The target is the viral A-type inclusion protein from Mesonia, possibly one domain of it.

Target sequence: MKKIIVLFSVFAVLVSCQNETSQAEKEYNETLKEVFDYHDEAMPKMGEIADLIAKLEVQIASDSDSNPPEEELVMAKERLEQAHDHMMAWMKDFSENYPDVHKARDFNNEQWAEENERLQPEISSAKEMRDDVFESVAKAKKVLGEK

Starting minibinder: DEDEDESEEVRMRLRQLLFDMFQMYMEELEQLSKNGKLDKETAKKIENILVKFYNAFKEEIEEEEESE

Computed backbone of the complex, before any changes:
Amino acid sequence: MKKIIVLFSVFAVLVSCQNETSQAEKEYNETLKEVFDYHDEAMPKMGEIADLIAKLEVQIASDSDSNPPEEELVMAKERLEQAHDHMMAWMKDFSENYPDVHKARDFNNEQWAEENERLQPEISSAKEMRDDVFESVAKAKKVLGEK
Amino acid sequence: DEDEDESEEVRMRLRQLLFDMFQMYMEELEQLSKNGKLDKETAKKIENILVKFYNAFKEEIEEEEESE
């Protein structure tokens, strides 16, 4: 008799937790939004990277011994190229590791929570990529802007 | 709240689709450049166009929430 009552109580708890399946998916989408927000913050800067590289190439091609030193121009250009490659690699890696997330709609609550935990480190990886892009642009502007 | 939650889910689906499509085009652009079928200068111009479209579509997705 007591084991039957316990089984019904556990079943009732499981049934009442069905609303959490929708909440778990919502929490996953909030994490994904934060990841994409970092990526999308960097995206407008990708056009600036291209423009700054072109400006640096023009100055490097100048046969002037003056200022700024060619080493500084080359380092700024290389930082921009590194940041561009960081964004490209980040997007490729993210796509390969998180393919076709829309097919996960049939996930139960536990599966959504597991995917959310797996996704959490990508908040930091996206933020680091965004910071790399922002820093490369800021440094290149300093090298060029005094001229 | 429920209407806002459903709208946010739709926006996130659209953002994910936009990201996946953009990455698919960027992969193709990279392959054409590596295969010698597209010179580096033209590839960079196409990349800049794709970035502009990405940013414009992303703005439209977010603007629909704010405007309507």
């Amino acid at each position: 008799m007591k084991k039957i009552i316990v089984l019904f109580s556990v079943f009732a708890v499981l049934v009442s937790c069905q609303n959490e399946t929708s909440q778990a998916e919502k929490e996953y989408n909030e994490t994904l939004k934060e990841v994409f927000d970092y990526h999308d913050e960097a995206m407008p800067k990708m056009g600036e990277i291209a423009d700054l590289i072109a400006k640096l190439e023009v100055q490097i091609a100048s046969d002037s011994d003056s200022n700024p030193p060619e080493e500084e121009l080359v380092m700024a250009k290389e930082r921009l190229e590194q940041a561009h490659d960081h964004m490209m690699a980040w997007m490729k890696d993210f796509s390969e590791n998180y393919p076709d997330v829309h097919k996960a709609r049939d996930f139960n609550n536990e599966q959504w929570a597991e995917e959310n935990e797996r996704l959490q480190p990508e908040i930091s990886s996206a933020k680091e990529m965004r910071d790399d892009v922002f820093e490369s642009v800021a440094k290149a502007k300093k090298v060029l802007g005094e001229k | 709240d429920e209407d806002e939650d459903e709208s946010e889910e739709v926006r996130m689906r659209l953002r994910q689709l936009l990201f996946d499509m953009f990455q698919m085009y960027m992969e193709e652009l990279e392959q054409l450049s590596k295969n010698g079928k597209l010179d580096k200068e033209t590839a960079k111009k196409i990349e800049n166009i794709l970035v502009k479209f990405y940013n414009a579509f992303k703005e439209e997705i977010e603007e629909e929430e704010e405007s309507e």

All structures and outcomes here are computed predictions, and nothing has been measured in a laboratory.

Would a binder with F to M at position 19 and Y to N at position 54 be preferred over the starting design, our reference? No, the reference is predicted to bind far better. Binder F19, on the first helix, sits among target F36, H39, W90, M91 and F94. Binder Y54, on the second, lies against target H39 and M43 and hydrogen-bonds to D40. Neither replacement keeps a steady contact and the binder docks differently, suggesting that one or both rings anchor it.

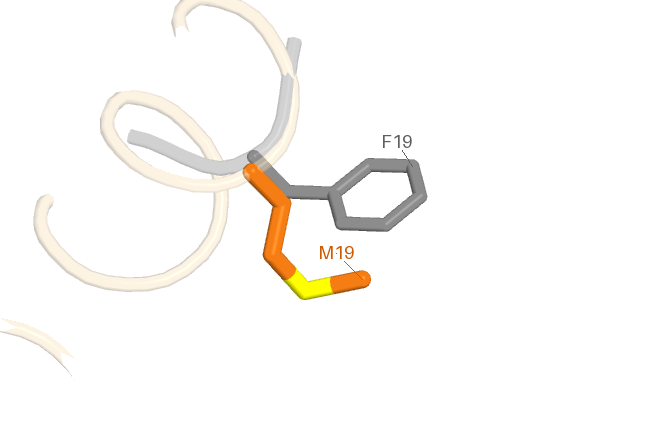
F to M at position 19, with the old binder overlaid on the new pose; old side chains are gray, new ones orange and target residues, where drawn, blue. In every panel, a dashed line is a polar contact in that particular model; the discussion ignores those that don't recur across predictions.

What is your best estimate for E to Q at position 9, F to W at 19, V to M at 51 and Y to E at 54? Binding weakens greatly, by this estimate. No reliable docking emerges. Removing binder E9's possible repulsion with target E25 could help, but tryptophan may crowd the site of binder F19, and glutamate at 54 may repel target D40.

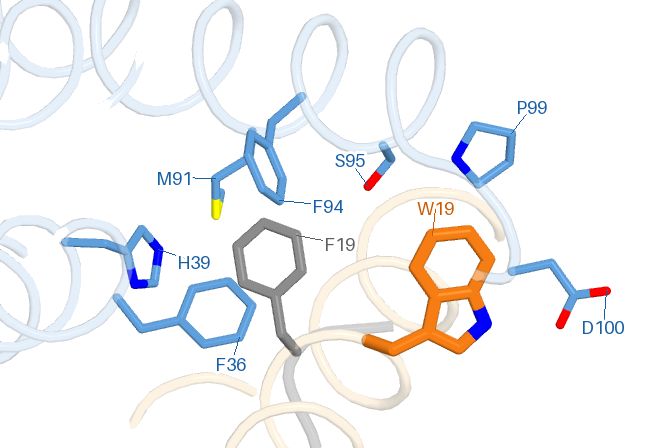
F to W at position 19, overlaid on the earlier pose, with target F36, H39, M91 and F94.

Does binding survive D to N at position 5, F to Y at 19, E to R at 47 and K to Y at 58 intact? No, predicted binding falls sharply. In the reference, binder D5 pairs with target K26, E47 hydrogen-bonds to target H84, and K58 touches target D40. The variant alters those charges and brings a hydroxyl to a largely nonpolar site, but cannot be placed confidently, so the cause stays open.

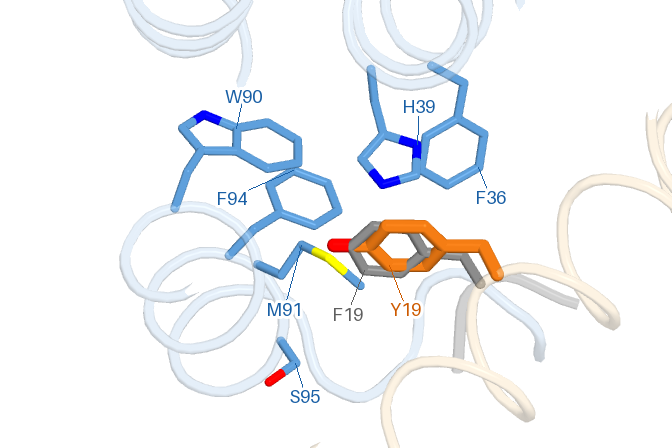
F to Y at position 19, with target F36, H39, W90, M91 and F94.

Is it true, as my colleague thinks, that R to Q at position 15 with E to N at 27 binds more poorly than the reference? Yes, much more poorly, as modelled. Binder R15 forms salt bridges with target D37 and D40, as binder E27 does with target K92. The neutral replacements find no lasting partners in a different pose, so charge pairing probably helps orient the binder.

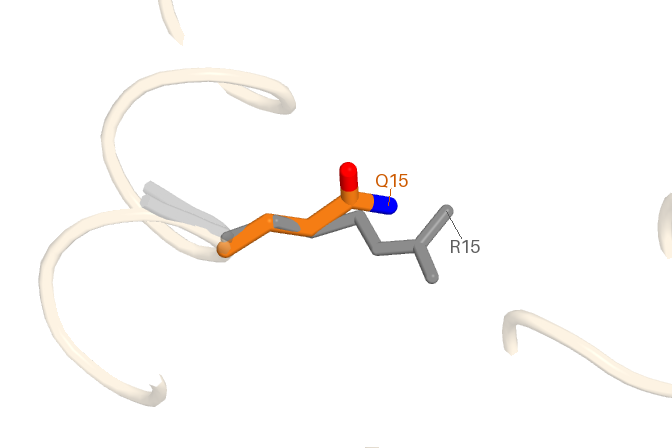
R to Q at position 15, with the old binder overlaid on the new pose.

Will Y to A at position 54 and N to W at 55 let the binder engage the target more strongly? No, far less strongly, the prediction says. Both original residues rest on target M43, and binder N55 also meets target P44. These contacts vanish as the binder relocates. A large ring next door apparently cannot stand in for the tyrosine.

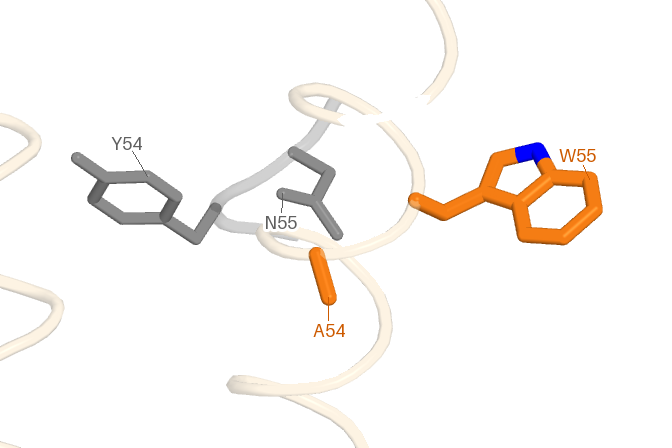
Y to A at position 54 and N to W at 55, with the old binder overlaid on the new pose.

Would M to W at position 12 with V to Y at 51 be preferred over the reference? No, predicted binding is about equal, and the reference stays. Binder W12 keeps target L32, K33 and F36 and adds a hydrogen bond to N29. Binder Y51 keeps target M43 and M46 and reaches M88. However, the pose shifts and binder E27 loses its salt bridge, perhaps offsetting the gains.

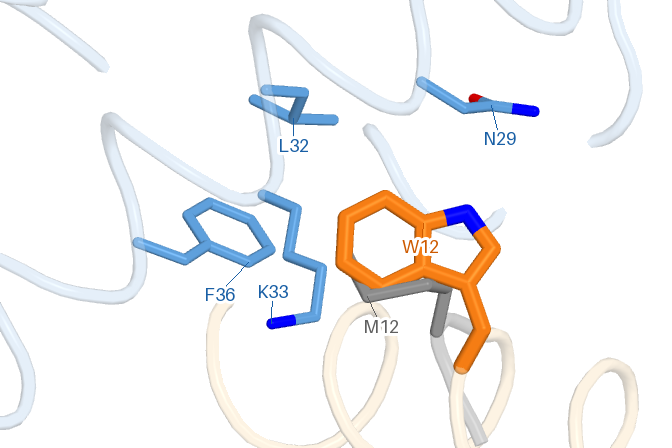
M to W at position 12, with target N29, L32, K33 and F36.

Would you estimate that N to F at position 48 with V to M at 51 strengthens, weakens or preserves binding? It weakens it greatly, by this estimate. Binder N48 only grazes target G47 and A50, while V51 nestles against target M43 and M46. Bulkier residues might push the helices apart, though the variant's placement is too uncertain to tell.

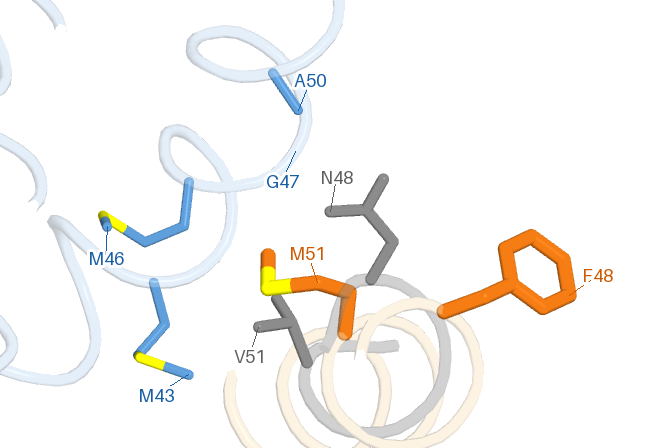
N to F at position 48 and V to M at 51, overlaid on the earlier pose, with target M43, M46, G47 and A50.

Does binding remain intact after D to Y at position 5, F to L at 19, V to W at 51 and Y to N at 54? No, it is predicted to be far weaker. No dependable pose is found. As in the first step, both central rings are removed, a plausible cause, although the other substitutions may contribute.

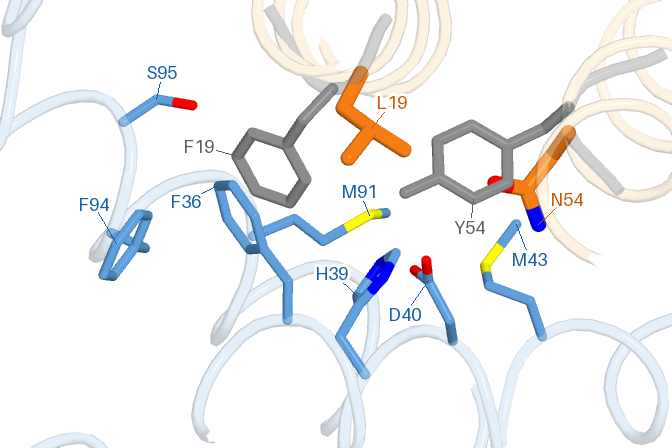
F to L at position 19 and Y to N at 54, overlaid on the earlier pose, with target F36, H39, D40, M43 and M91.

Is my colleague's hunch true that F to S at position 19 with Y to S at 54 binds more poorly? Yes, computed binding is weaker. Small, polar serines cannot cover the surface the rings did, and neither holds the target in the new pose. The contacts do not explain why this loss is milder than in the first step.

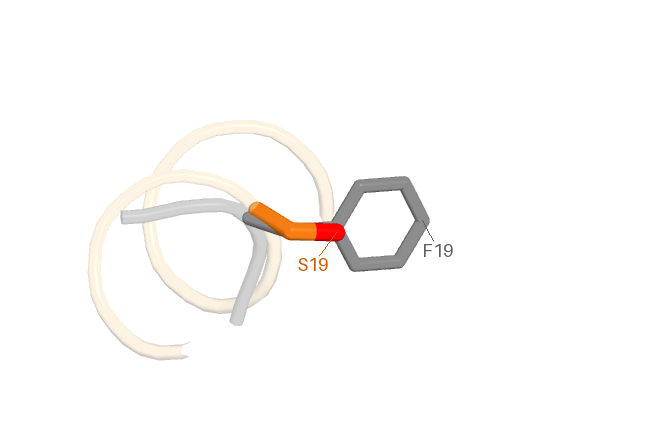
F to S at position 19, with the old binder overlaid on the new pose.

Will R to Q at position 15, Q to V at both 16 and 23, and E to R at 47 make the binder engage more strongly? No, less strongly, as predicted. In a shifted pose, binder V16 gains target V101 and H102, and V23 keeps target M91. But binder Q15 lacks the salt bridges to target D37 and D40, and binder R47 trades the bond to target H84 for contact with M46. Those polar losses probably dominate.

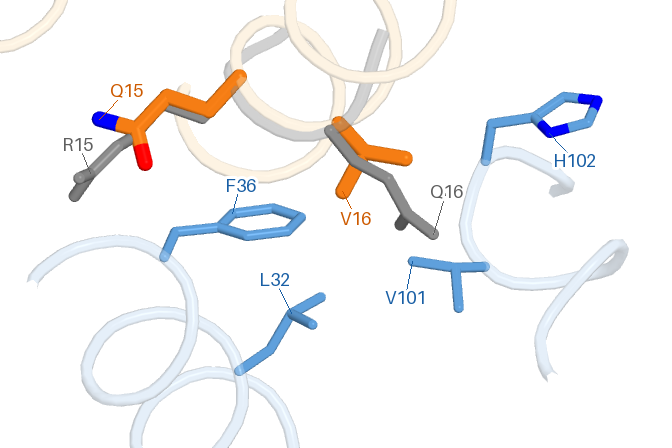
R to Q at position 15 and Q to V at 16, with the old binder overlaid on the new pose beside target L32, F36, V101 and H102.

Would E to R at position 47 with Y to H at 54 be preferred for engaging the target? No, the reference is expected to bind much better. The original residues hydrogen-bond to target H84 and D40, respectively, whereas the variant has no trustworthy placement. Histidine's shorter reach, the charge reversal or both could be responsible.

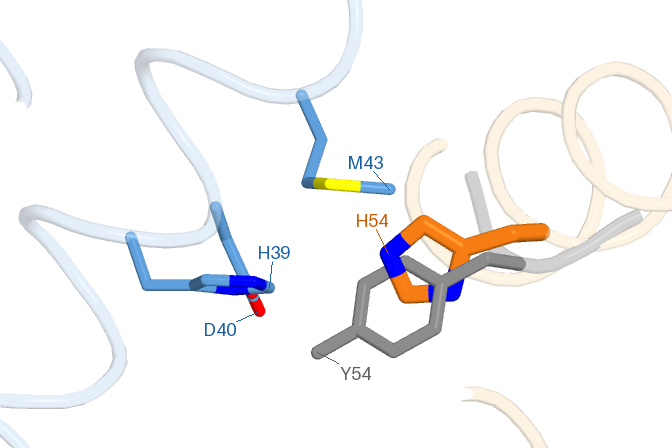
Y to H at position 54, overlaid on the earlier pose, with target H39, D40 and M43.

How do you estimate that R to N at position 15 and F to H at 19 affect binding? They weaken it severely, by this estimate. The docking becomes uncertain. Asparagine offers no charge to the target's aspartates, and histidine is probably too polar for the patch around target F36 and M91.

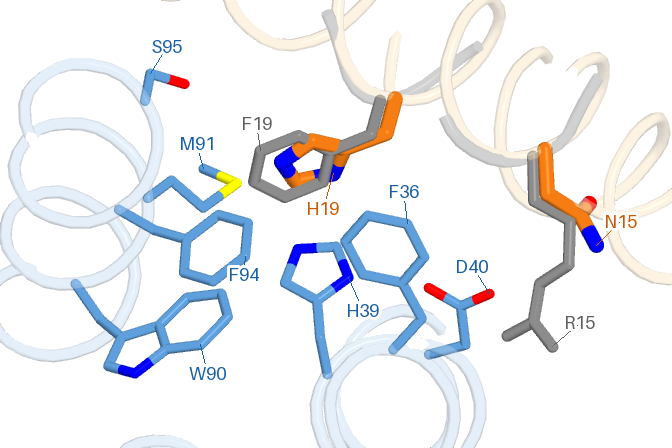
R to N at position 15 and F to H at 19, overlaid on the earlier pose, with target F36, H39, D40 and M91.

Does binding survive Q to V at position 16 and K to H at 58 intact? Yes, and it is predicted to improve, making this the new reference. Binder Q16 touches target F36, while V16 also reaches target V101 and H102. Binder H58 keeps the lysine's contact with target D40 and adds a hydrogen bond, and binder N55 gains one to the backbone of target M43. Wider nonpolar packing and added hydrogen bonding may both help, but neither substitution is tested alone.

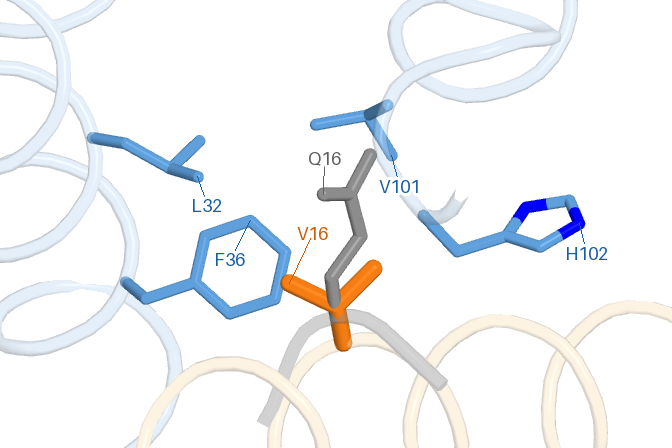
Q to V at position 16, with target L32, F36, V101 and H102.

Is it true, as my colleague thinks, that R to F at position 11, Q to M at 23, V to I at 51 and E to H at 65 give poorer binding? No, modelled binding is stronger, and all four enter the reference. Binder M23 retains target M91 and adds S95, while binder I51 meets target M43 and M46, as valine does. Positions 11 and 65 have no lasting contact before or after. Elsewhere, binder E30 gains a salt bridge to target K92, though binder F19 leaves target W90. A better nonpolar fit to the methionines is plausible, but no single substitution can be credited.

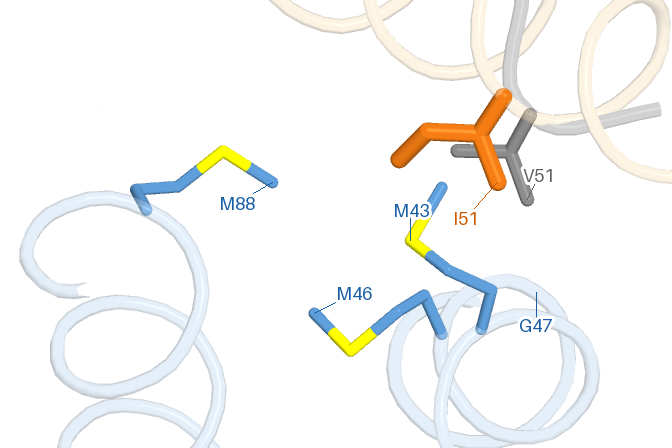
V to I at position 51, with target M43, M46, G47 and M88.

Will M to Q at position 12, R to I at 13, Y to F at 54 and N to M at 55 strengthen engagement? No, predicted binding is far weaker. The pose shifts, binder Q12 loses target L32 and F36, and I13 gives up a faint touch on target A104. Binder F54, without a hydroxyl for target D40, makes no steady contact, and binder M55 loses the backbone bond to target M43. Lost packing and lost hydrogen bonds may both matter.

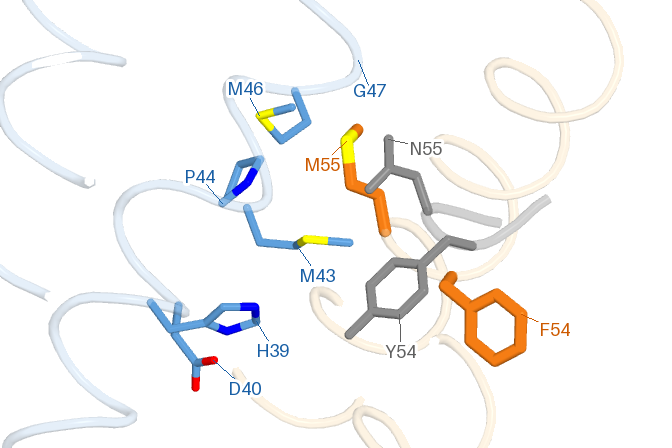
Y to F at position 54 and N to M at 55, with target H39, D40, M43 and P44.

Would D to E at position 5 with K to N at 52 be preferred over the reference? No, predicted binding is comparable, so the reference stays. Binder E5 preserves the salt bridge to target K26, suggesting that either acid serves, and position 52 has no steady partner in either design.

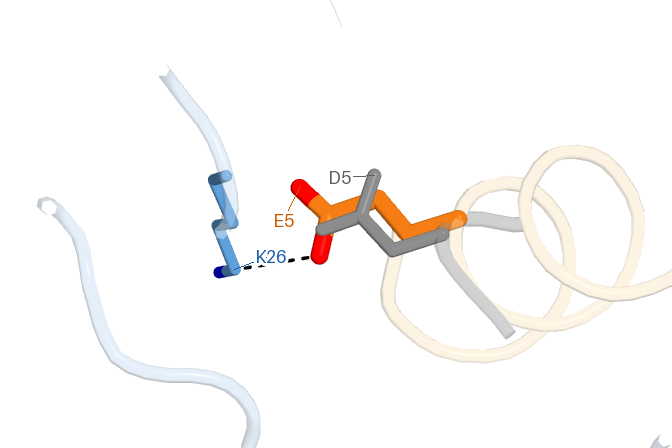
D to E at position 5, with the old binder overlaid on the new pose beside target K26.

The best design overall carries F11, V16, M23, I51, H58 and H65. Its interface is confidently modelled, and it is predicted to bind better than the start.

Final sequence: DEDEDESEEVFMRLRVLLFDMFMMYMEELEQLSKNGKLDKETAKKIENILIKFYNAFHEEIEEEHESE

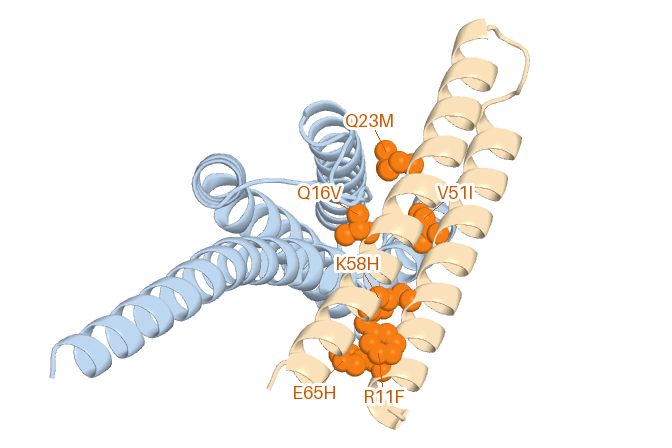
The final complex, with the target pale blue, the binder pale orange and the substituted side chains as orange spheres.

The predictions favor a nonpolar core bordered by well-placed polar partners, though every step changes several residues, so individual roles are inferred. On the binder's first helix, they favor phenylalanine at 19 for target F36, H39, M91 and F94, supported by nonpolar side chains at 12, 16, 22, 23 and 26. Arginine at 15 complements target D37 and D40, while acids at 5 and 30 meet target K26 and K92.

On the second helix, they favor tyrosine at 54 and histidine at 58 for hydrogen bonds to target D40, asparagine at 55 for the backbone of target M43, glutamate at 47 for target H84, and a branched nonpolar residue at 51 for target M43 and M46. Larger rings at 12 and 51 together bring no predicted gain. Above all, they argue against replacing binder R15, F19, E47 or Y54, since every variant that does so is predicted to bind more weakly.